Interviewer: The target is a WGR domain-containing protein from Nitrobacteraceae, possibly just one domain of it: MALQFHRVFEKMEIWSANSDGYSFTISFFEKFSGPGFQGRRGYVASWRPLYRGRGAIKIIGSPFKSFEEAEAACDAMLKHLMNDRAR

The starting design is a 71-residue minibinder: MKEKLRELREIIRKTERYMSENNVSEKVKAFVDDVYMSYKAFRKNPPTPQQVAAVYFYIELLKRLYKKLRQ

A model of the two together, with the target as the first chain:
């Protein structure tokens, strides 16, 4: 099932979705030059298990060129996480 | 990394104080709570190299959120 993202705050390009015990965040950065971001413009995706004990992890491939690409990466990560859990 | 986690805690606390004194949507509150849960996890288990990017990312996001909430 595809994640359904909602806008967190009207004044910012930040979206969130929860599904199957996981939280996903997508945020648009025009430019961000922190370690690991390369100063690139785009949509950064991250995930976290809702169960305590683990913090957020940036999704490989971030920043994405479009929101749709970031969304697709989150959907793929959810499938991976659910398949891994079912094992 | 201790210094960045302190920075993250500081911006979380500032944002939480603002939200306690002002009307803020439940979606914003839920997002800030989620960031706080990651902070607590990182305090208990220091971020792996793969998670370091998320710490920096959250600091920037919350700084922007805090600024925009007050506009």
């Amino acid at each position: 099932m595809a994640l359904q993202f909602h806008r967190v705050f009207e004044k910012m390009e930040i979206w969130s979705a929860n599904s199957d015990g996981y939280s996903f965040t997508i945020s648009f950065f025009e430019k961000f030059s922190g370690p690991g971001f390369q100063g690139r413009r785009g949509y950064v995706a991250s995930w976290r298990p809702l169960y305590r004990g683990r913090g957020a992890i940036k999704i490989i491939g971030s920043p994405f060129k479009s929101f749709e690409e970031a969304e697709a990466a989150c959907d793929a990560m959810l499938k991976h996480l659910m398949n891994d859990r079912a094992r | 990394m201790k210094e960045k986690l302190r920075e993250l805690r500081e911006i979380i606390r500032k944002t939480e104080r603002y939200m306690s004194e002002n009307n803020v949507s439940e979606k914003v509150k839920a997002f800030v709570d989620d960031v706080y849960m990651s902070y607590k996890a990182f305090r208990k288990n220091p971020p792996t190299p793969q998670q370091v990017a998320a710490v920096y990312f959250y600091i920037e996001l919350l700084k922007r959120l805090y600024k925009k909430l007050r506009q």

Where do they meet?

Designer: The binder's second and third helices cover target strands and their surrounding loops. Contacts include a greasy patch around target Val8, Phe9 and Met12, the target's aromatic Phe29, Phe32 and Phe37, and its stretch from Gly53 to Lys58. Every structure and binding outcome here is a computational prediction, not a measurement. Each design is compared with the template, the best so far, which is initially the starting design.

Interviewer: What does F42L+R64E do?

Designer: It is predicted to bind worse. In helix 2, binder Phe42 covers target Gly55 and Ala56, while the smaller leucine reaches only Gly55. In helix 3, Glu64 still touches target Met12, with its charge reversed. Either mutation could be responsible.

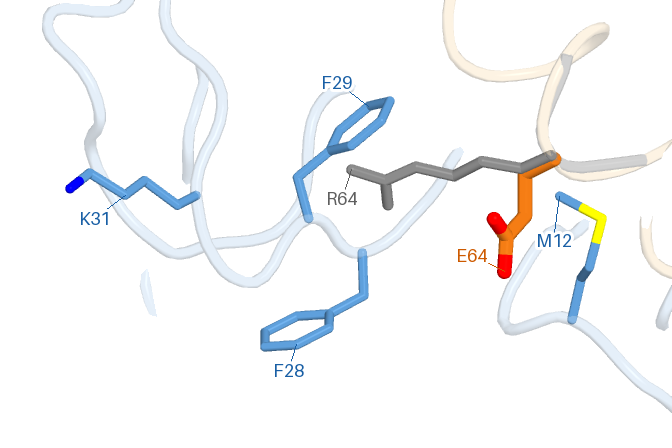
R64E near target Met12, Phe29 and Lys31, with the old side chain gray, the new one orange and target residues blue. The close-ups each come from a single predicted structure, whose polar contacts are dashed; some don't hold up in repeat predictions, and the text doesn't count them.

Interviewer: And K27H+V28H, in helix 2?

Designer: That design is far inferior by the score. His27 only grazes target His6, where lysine rested. His28 keeps target Phe9 and hydrogen-bonds to the backbone of Val8, but binder Leu69 loses Phe9. Polar rings may suit this greasy patch poorly.

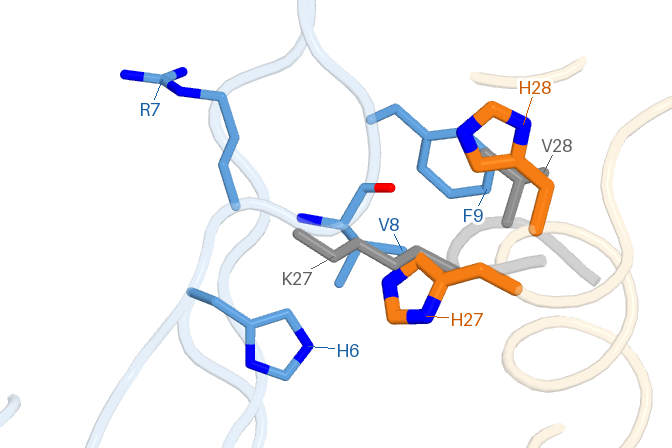
K27H+V28H beside target His6, Arg7, Val8 and Phe9.

Interviewer: How about K44E+A54V?

Designer: The score is essentially unchanged, so the template stays. Binder position 44 has no lasting target contact with either charge. Val54 extends alanine's contact with target Ala56 to Ile57 and Lys58, but other helix 3 contacts disappear, perhaps offsetting that.

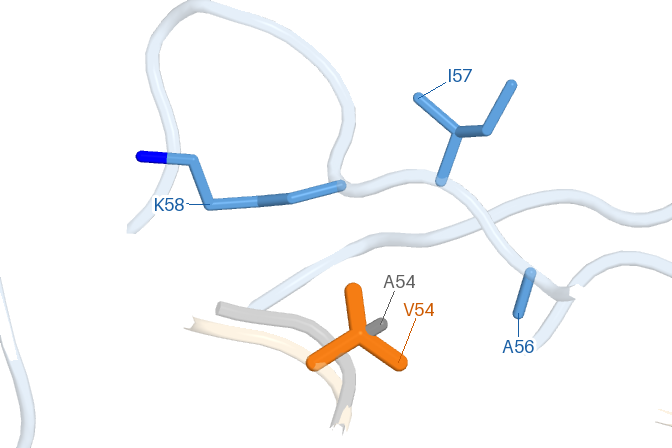
A54V with target Ala56, Ile57 and Lys58.

Interviewer: What happens with Q51N+Q71E?

Designer: Predicted binding is worse. Binder Gln51 hydrogen-bonds to the target's Gly55 backbone and leans on Ile57. The shorter asparagine bonds to target Ala56 instead and leaves Ile57. Terminal Glu71 keeps its backbone bond to target Lys11, so reduced reach at 51 is a plausible cause.

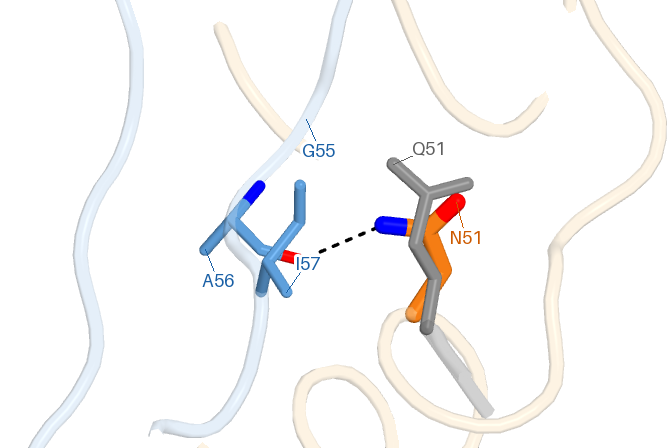
Q51N next to target Gly55, Ala56 and Ile57.

Interviewer: And L65F+K68D, in helix 3?

Designer: This pair is predicted to bind far worse. Phe65 keeps target Phe9 and Met12 and adds Ile14. Binder Lys68 lies along target Phe9, Lys11 and Met12, whereas aspartate retains only Met12. Lysine's long carbon chain may serve as packing, though the bulkier Phe65 could also be at fault.

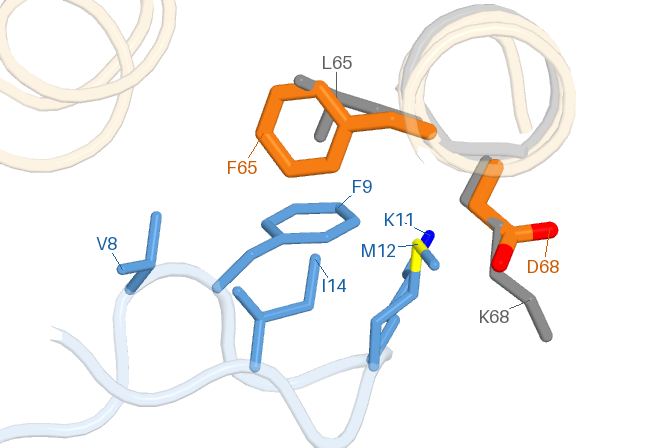
L65F+K68D among target Phe9, Lys11, Met12 and Ile14.

Interviewer: Where does V28M+Y56D land?

Designer: Below the template by the score. Met28 holds target Phe9 but loses Val8. In helix 3, binder Tyr56 lies against target Phe32 and Pro35, and aspartate keeps only the proline. Both mutations give up nonpolar contact, which may explain the decline.

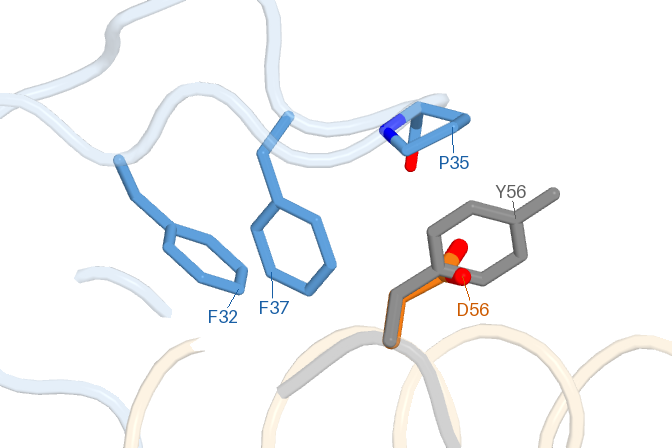
Y56D near target Phe32, Pro35 and Phe37.

Interviewer: What about S25A+E60R?

Designer: Predicted binding hardly moves. The binder's loop residue Ser25 only brushes target Val8, and alanine makes no stable contact. Arg60, like glutamate, rests against target Phe29 and Phe32, and adds a bond to the Lys31 backbone. Length may matter more than charge there.

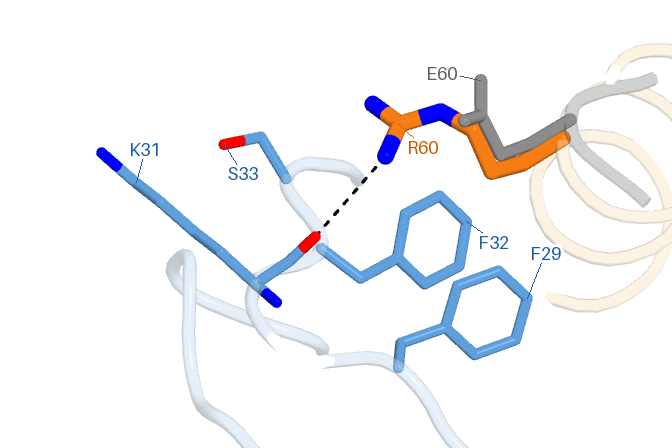
E60R with target Phe29, Lys31 and Phe32.

Interviewer: And the arginines of Q51R+A53R?

Designer: They make a design far inferior by the score. Arg51 loses glutamine's contacts and sits near target Arg54. Binder Ala53 tucks against target Phe37 and Lys58; arginine adds Pro35 and Gly36 but brings its charge close to that lysine. Repulsion between positive charges probably contributes.

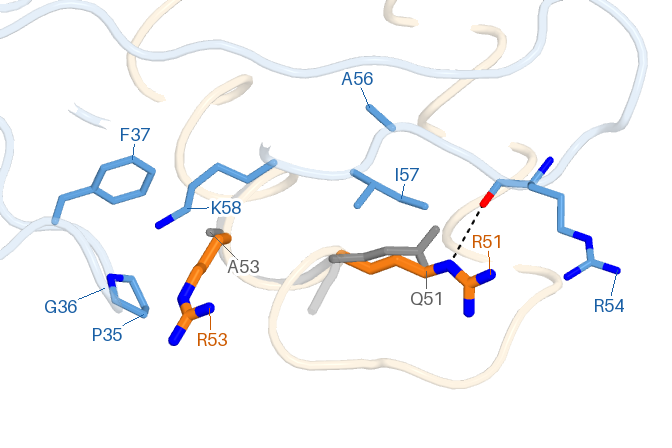
Q51R+A53R near target Phe37, Arg54 and Lys58.

Interviewer: What comes of swapping the rings, Y56F+F57Y?

Designer: The two designs are about level by the score. Phe56 keeps target Pro35 but loses Phe32. Binder Phe57 sits among target Phe29, Phe37, Val44 and Ser46; tyrosine gives up Phe37 and Ser46 while hydrogen-bonding to target Ser27. The trade seems roughly even.

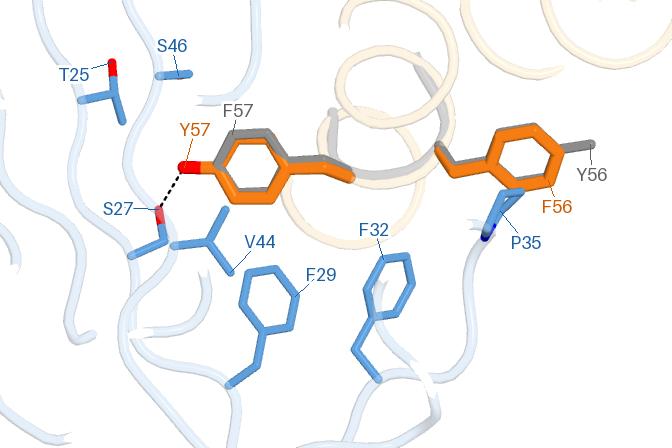
Y56F+F57Y with target Ser27, Phe29, Pro35 and Val44.

Interviewer: How does A53Y+L69W fare?

Designer: Far worse, in predicted binding. Tyr53 keeps alanine's partners, reaches target Ile57 and hydrogen-bonds to target Ser46. Trp69 touches target Phe9, as leucine does. However, binder Ala54, Glu60 and Lys68 each lose a contact, so the added bulk may disturb how helix 3 sits.

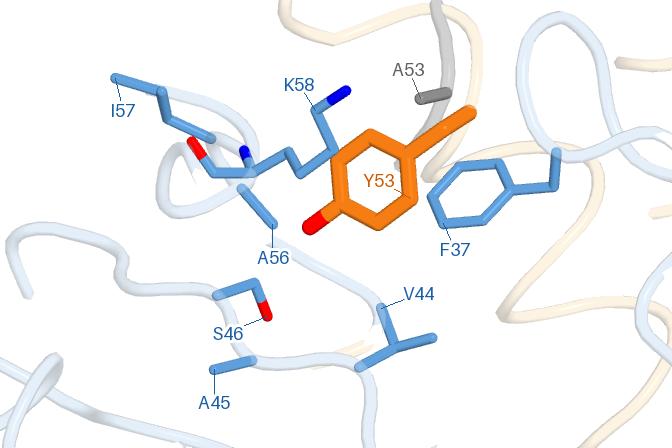
A53Y among target Phe37, Ser46, Ile57 and Lys58.

Interviewer: And E16R+F42Y?

Designer: The score shows no real difference. Position 16, in binder helix 1, stays off the target. Tyr42 retains target Gly55 and exchanges phenylalanine's packing against Ala56 for a hydrogen bond to its backbone. A ring with a polar group appears acceptable here.

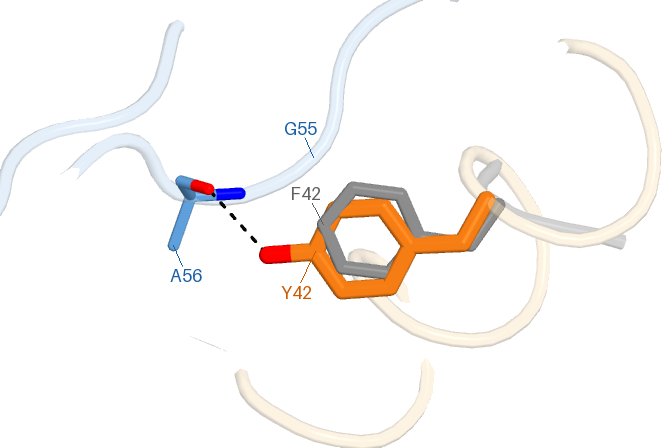
F42Y beside target Gly55 and Ala56.

Interviewer: What does A54D+Y56E give?

Designer: A design predicted to bind far worse. Asp54 leaves target Ala56 and bonds to the Lys58 backbone, Glu56 loses target Phe32, and binder Gln51 loses its hold altogether. Putting carboxylates against largely nonpolar surface probably costs more in shed water than the new bonds repay.

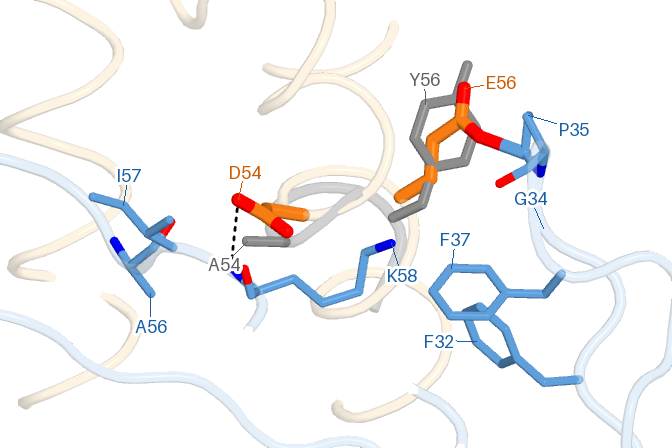
A54D+Y56E near target Phe32, Pro35, Ala56 and Lys58.

Interviewer: How about K27F+Y56M?

Designer: It is inferior by the score. Phe27 keeps target His6 and adds Val8, while Met56 touches target Phe32 and Pro35 just as tyrosine does. The contacts do not explain this result.

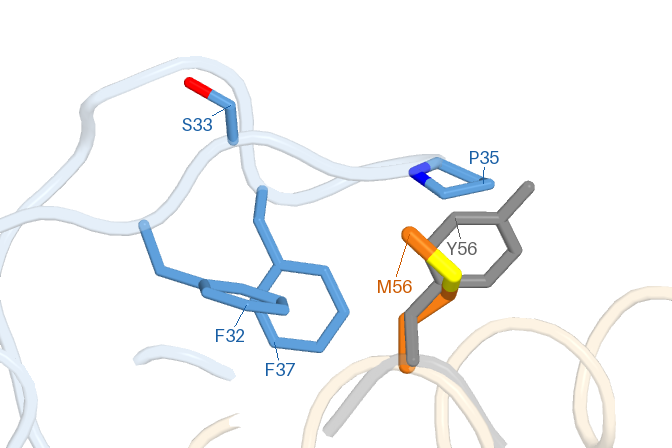
Y56M with target Phe32 and Pro35.

Interviewer: And Q51V+R64L?

Designer: The prediction is for worse binding. Leu64 preserves arginine's contact with target Met12, but Val51 has no stable partner, and neighboring binder Ala53 and Ala54 lose theirs. Glutamine may help seat this end of helix 3, though its role is not isolated.

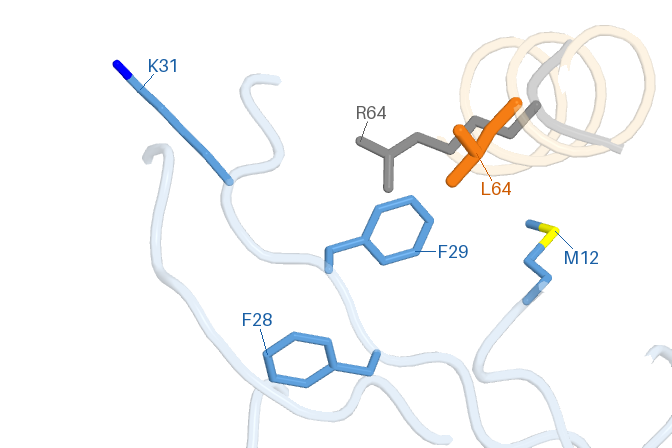
R64L near target Met12, Phe29 and Lys31.

Interviewer: What is the result for A41Q+L69F?

Designer: A near tie by the score. In helix 2, Gln41 adds target Gly55 to alanine's contacts with Gly53 and Arg54. Phe69 takes over leucine's contact with target Phe9. Both positions seem to accept somewhat larger residues without benefit.

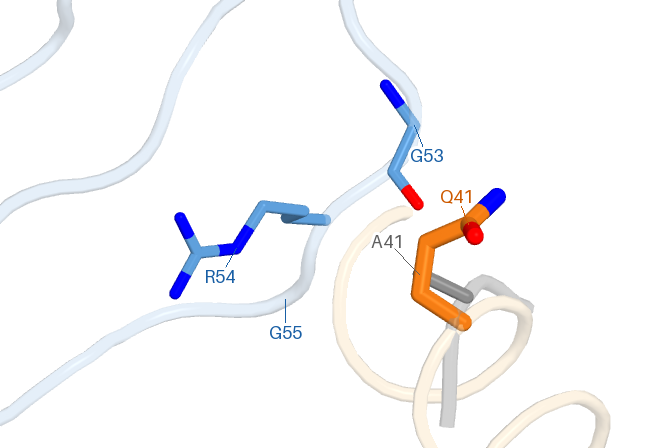
A41Q along target Gly53, Arg54 and Gly55.

Interviewer: And A41G+F42W?

Designer: This design is predicted to bind better and becomes the template. Gly41 only skims the target loop that alanine touched, while Trp42 covers target Gly55 and Ala56. Binder Tyr58 gains hydrogen bonds to target Thr25 and Ser46, though binder Tyr56 loses target Phe32. A broad ring beside a tiny neighbor may fit the loop more closely, but neither mutation can be credited alone.

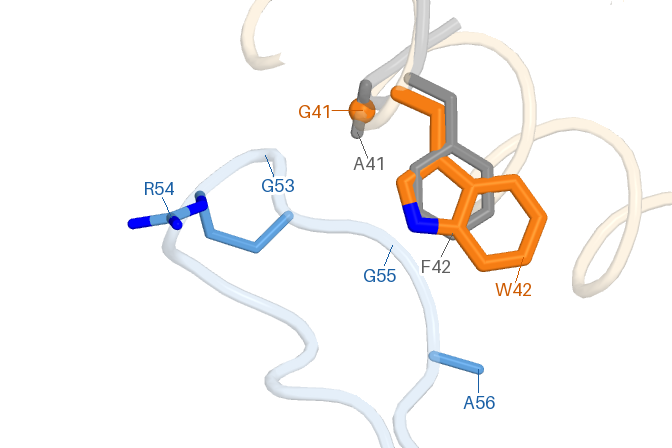
A41G+F42W against target Gly53, Arg54, Gly55 and Ala56.

Interviewer: On that template, what does Q51R+Y56R do?

Designer: The result is inferior by the score, so both are dropped. Arg51 leaves target Ile57 and again approaches target Arg54, which may repel it. Arg56 abandons target Pro35 for Gly34 and a bond to the Ser33 backbone, giving up a ring against proline.

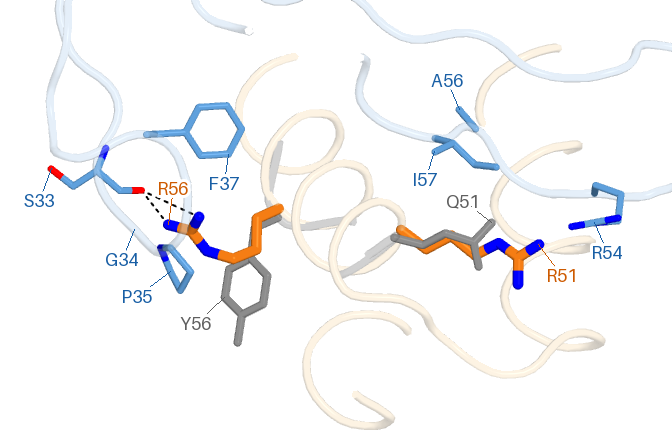
Q51R+Y56R near target Ser33, Pro35, Arg54 and Ile57.

Interviewer: And K27L+F57M?

Designer: It is superior by the score, and both mutations are carried forward. Leu27 touches target His6, as lysine did. Met57 keeps target Phe29 and Val44 but releases Ser27, Phe32 and Phe37. Meanwhile, binder Gln50 gains contacts with target Lys58 and Ile60, including a backbone-to-backbone hydrogen bond with Lys58. Flexible methionine may let the helix settle differently, although leucine could contribute too.

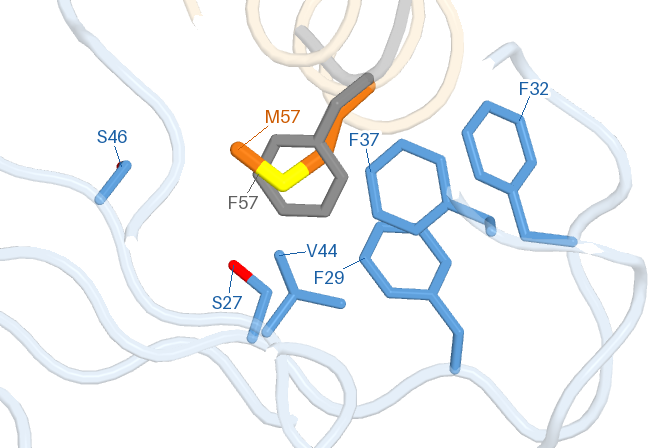
F57M among target Ser27, Phe29, Phe32, Phe37 and Val44.

Interviewer: Which design is best overall?

Designer: That last one, carrying K27L+A41G+F42W+F57M. It is predicted to bind far better than the start, and its modelled interface is confident. Its sequence is: MKEKLRELREIIRKTERYMSENNVSELVKAFVDDVYMSYKGWRKNPPTPQQVAAVYMYIELLKRLYKKLRQ

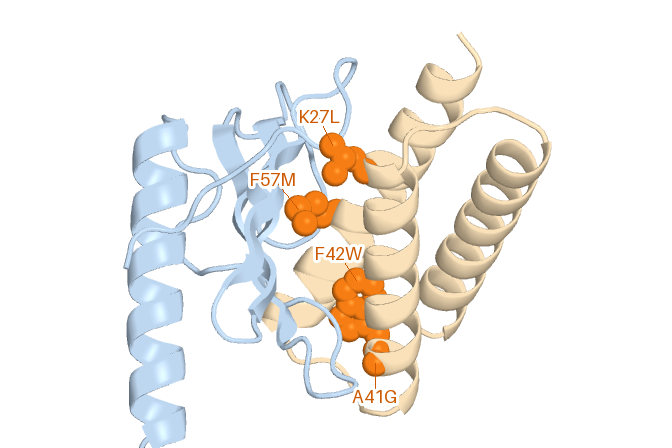
The final complex, with the target pale blue, the binder pale orange and side chains that differ from the start as orange spheres.

Interviewer: So what does this target want from a binder?

Designer: The mutations come in pairs, so single-position lessons are inferences. The predictions favor nonpolar cover for target Val8, Phe9, Met12 and Ile14, supplied by binder Val28, Phe31, Leu65, Leu69 and the long chain of Lys68, with Leu27 beside target His6. Around target Phe29, they favor binder Met57 and Leu61, flanked by long side chains at 60 and 64. Binder position 56 does best with an aromatic ring against target Pro35.

Along the target's Gly53 to Lys58 stretch, they favor binder Trp42 paired with Gly41, glutamine at 51, alanine at 53 and a small nonpolar residue at 54. Polar anchors complete the final model: binder Asp34 forms a salt bridge with target Arg48, Ser38 and Trp42 bond to the target's Ala56 backbone, Gln50 to its Lys58 backbone, and Tyr58 to its Thr25 and Ser46.

The predictions argue against positive charge near target Arg54 and Lys58, bulk at binder position 53, acids at 54, 56 or 68, and paired histidines at 27 and 28. Extra contacts at one residue are no guarantee of better predicted binding, so check what the rest of the interface gives up.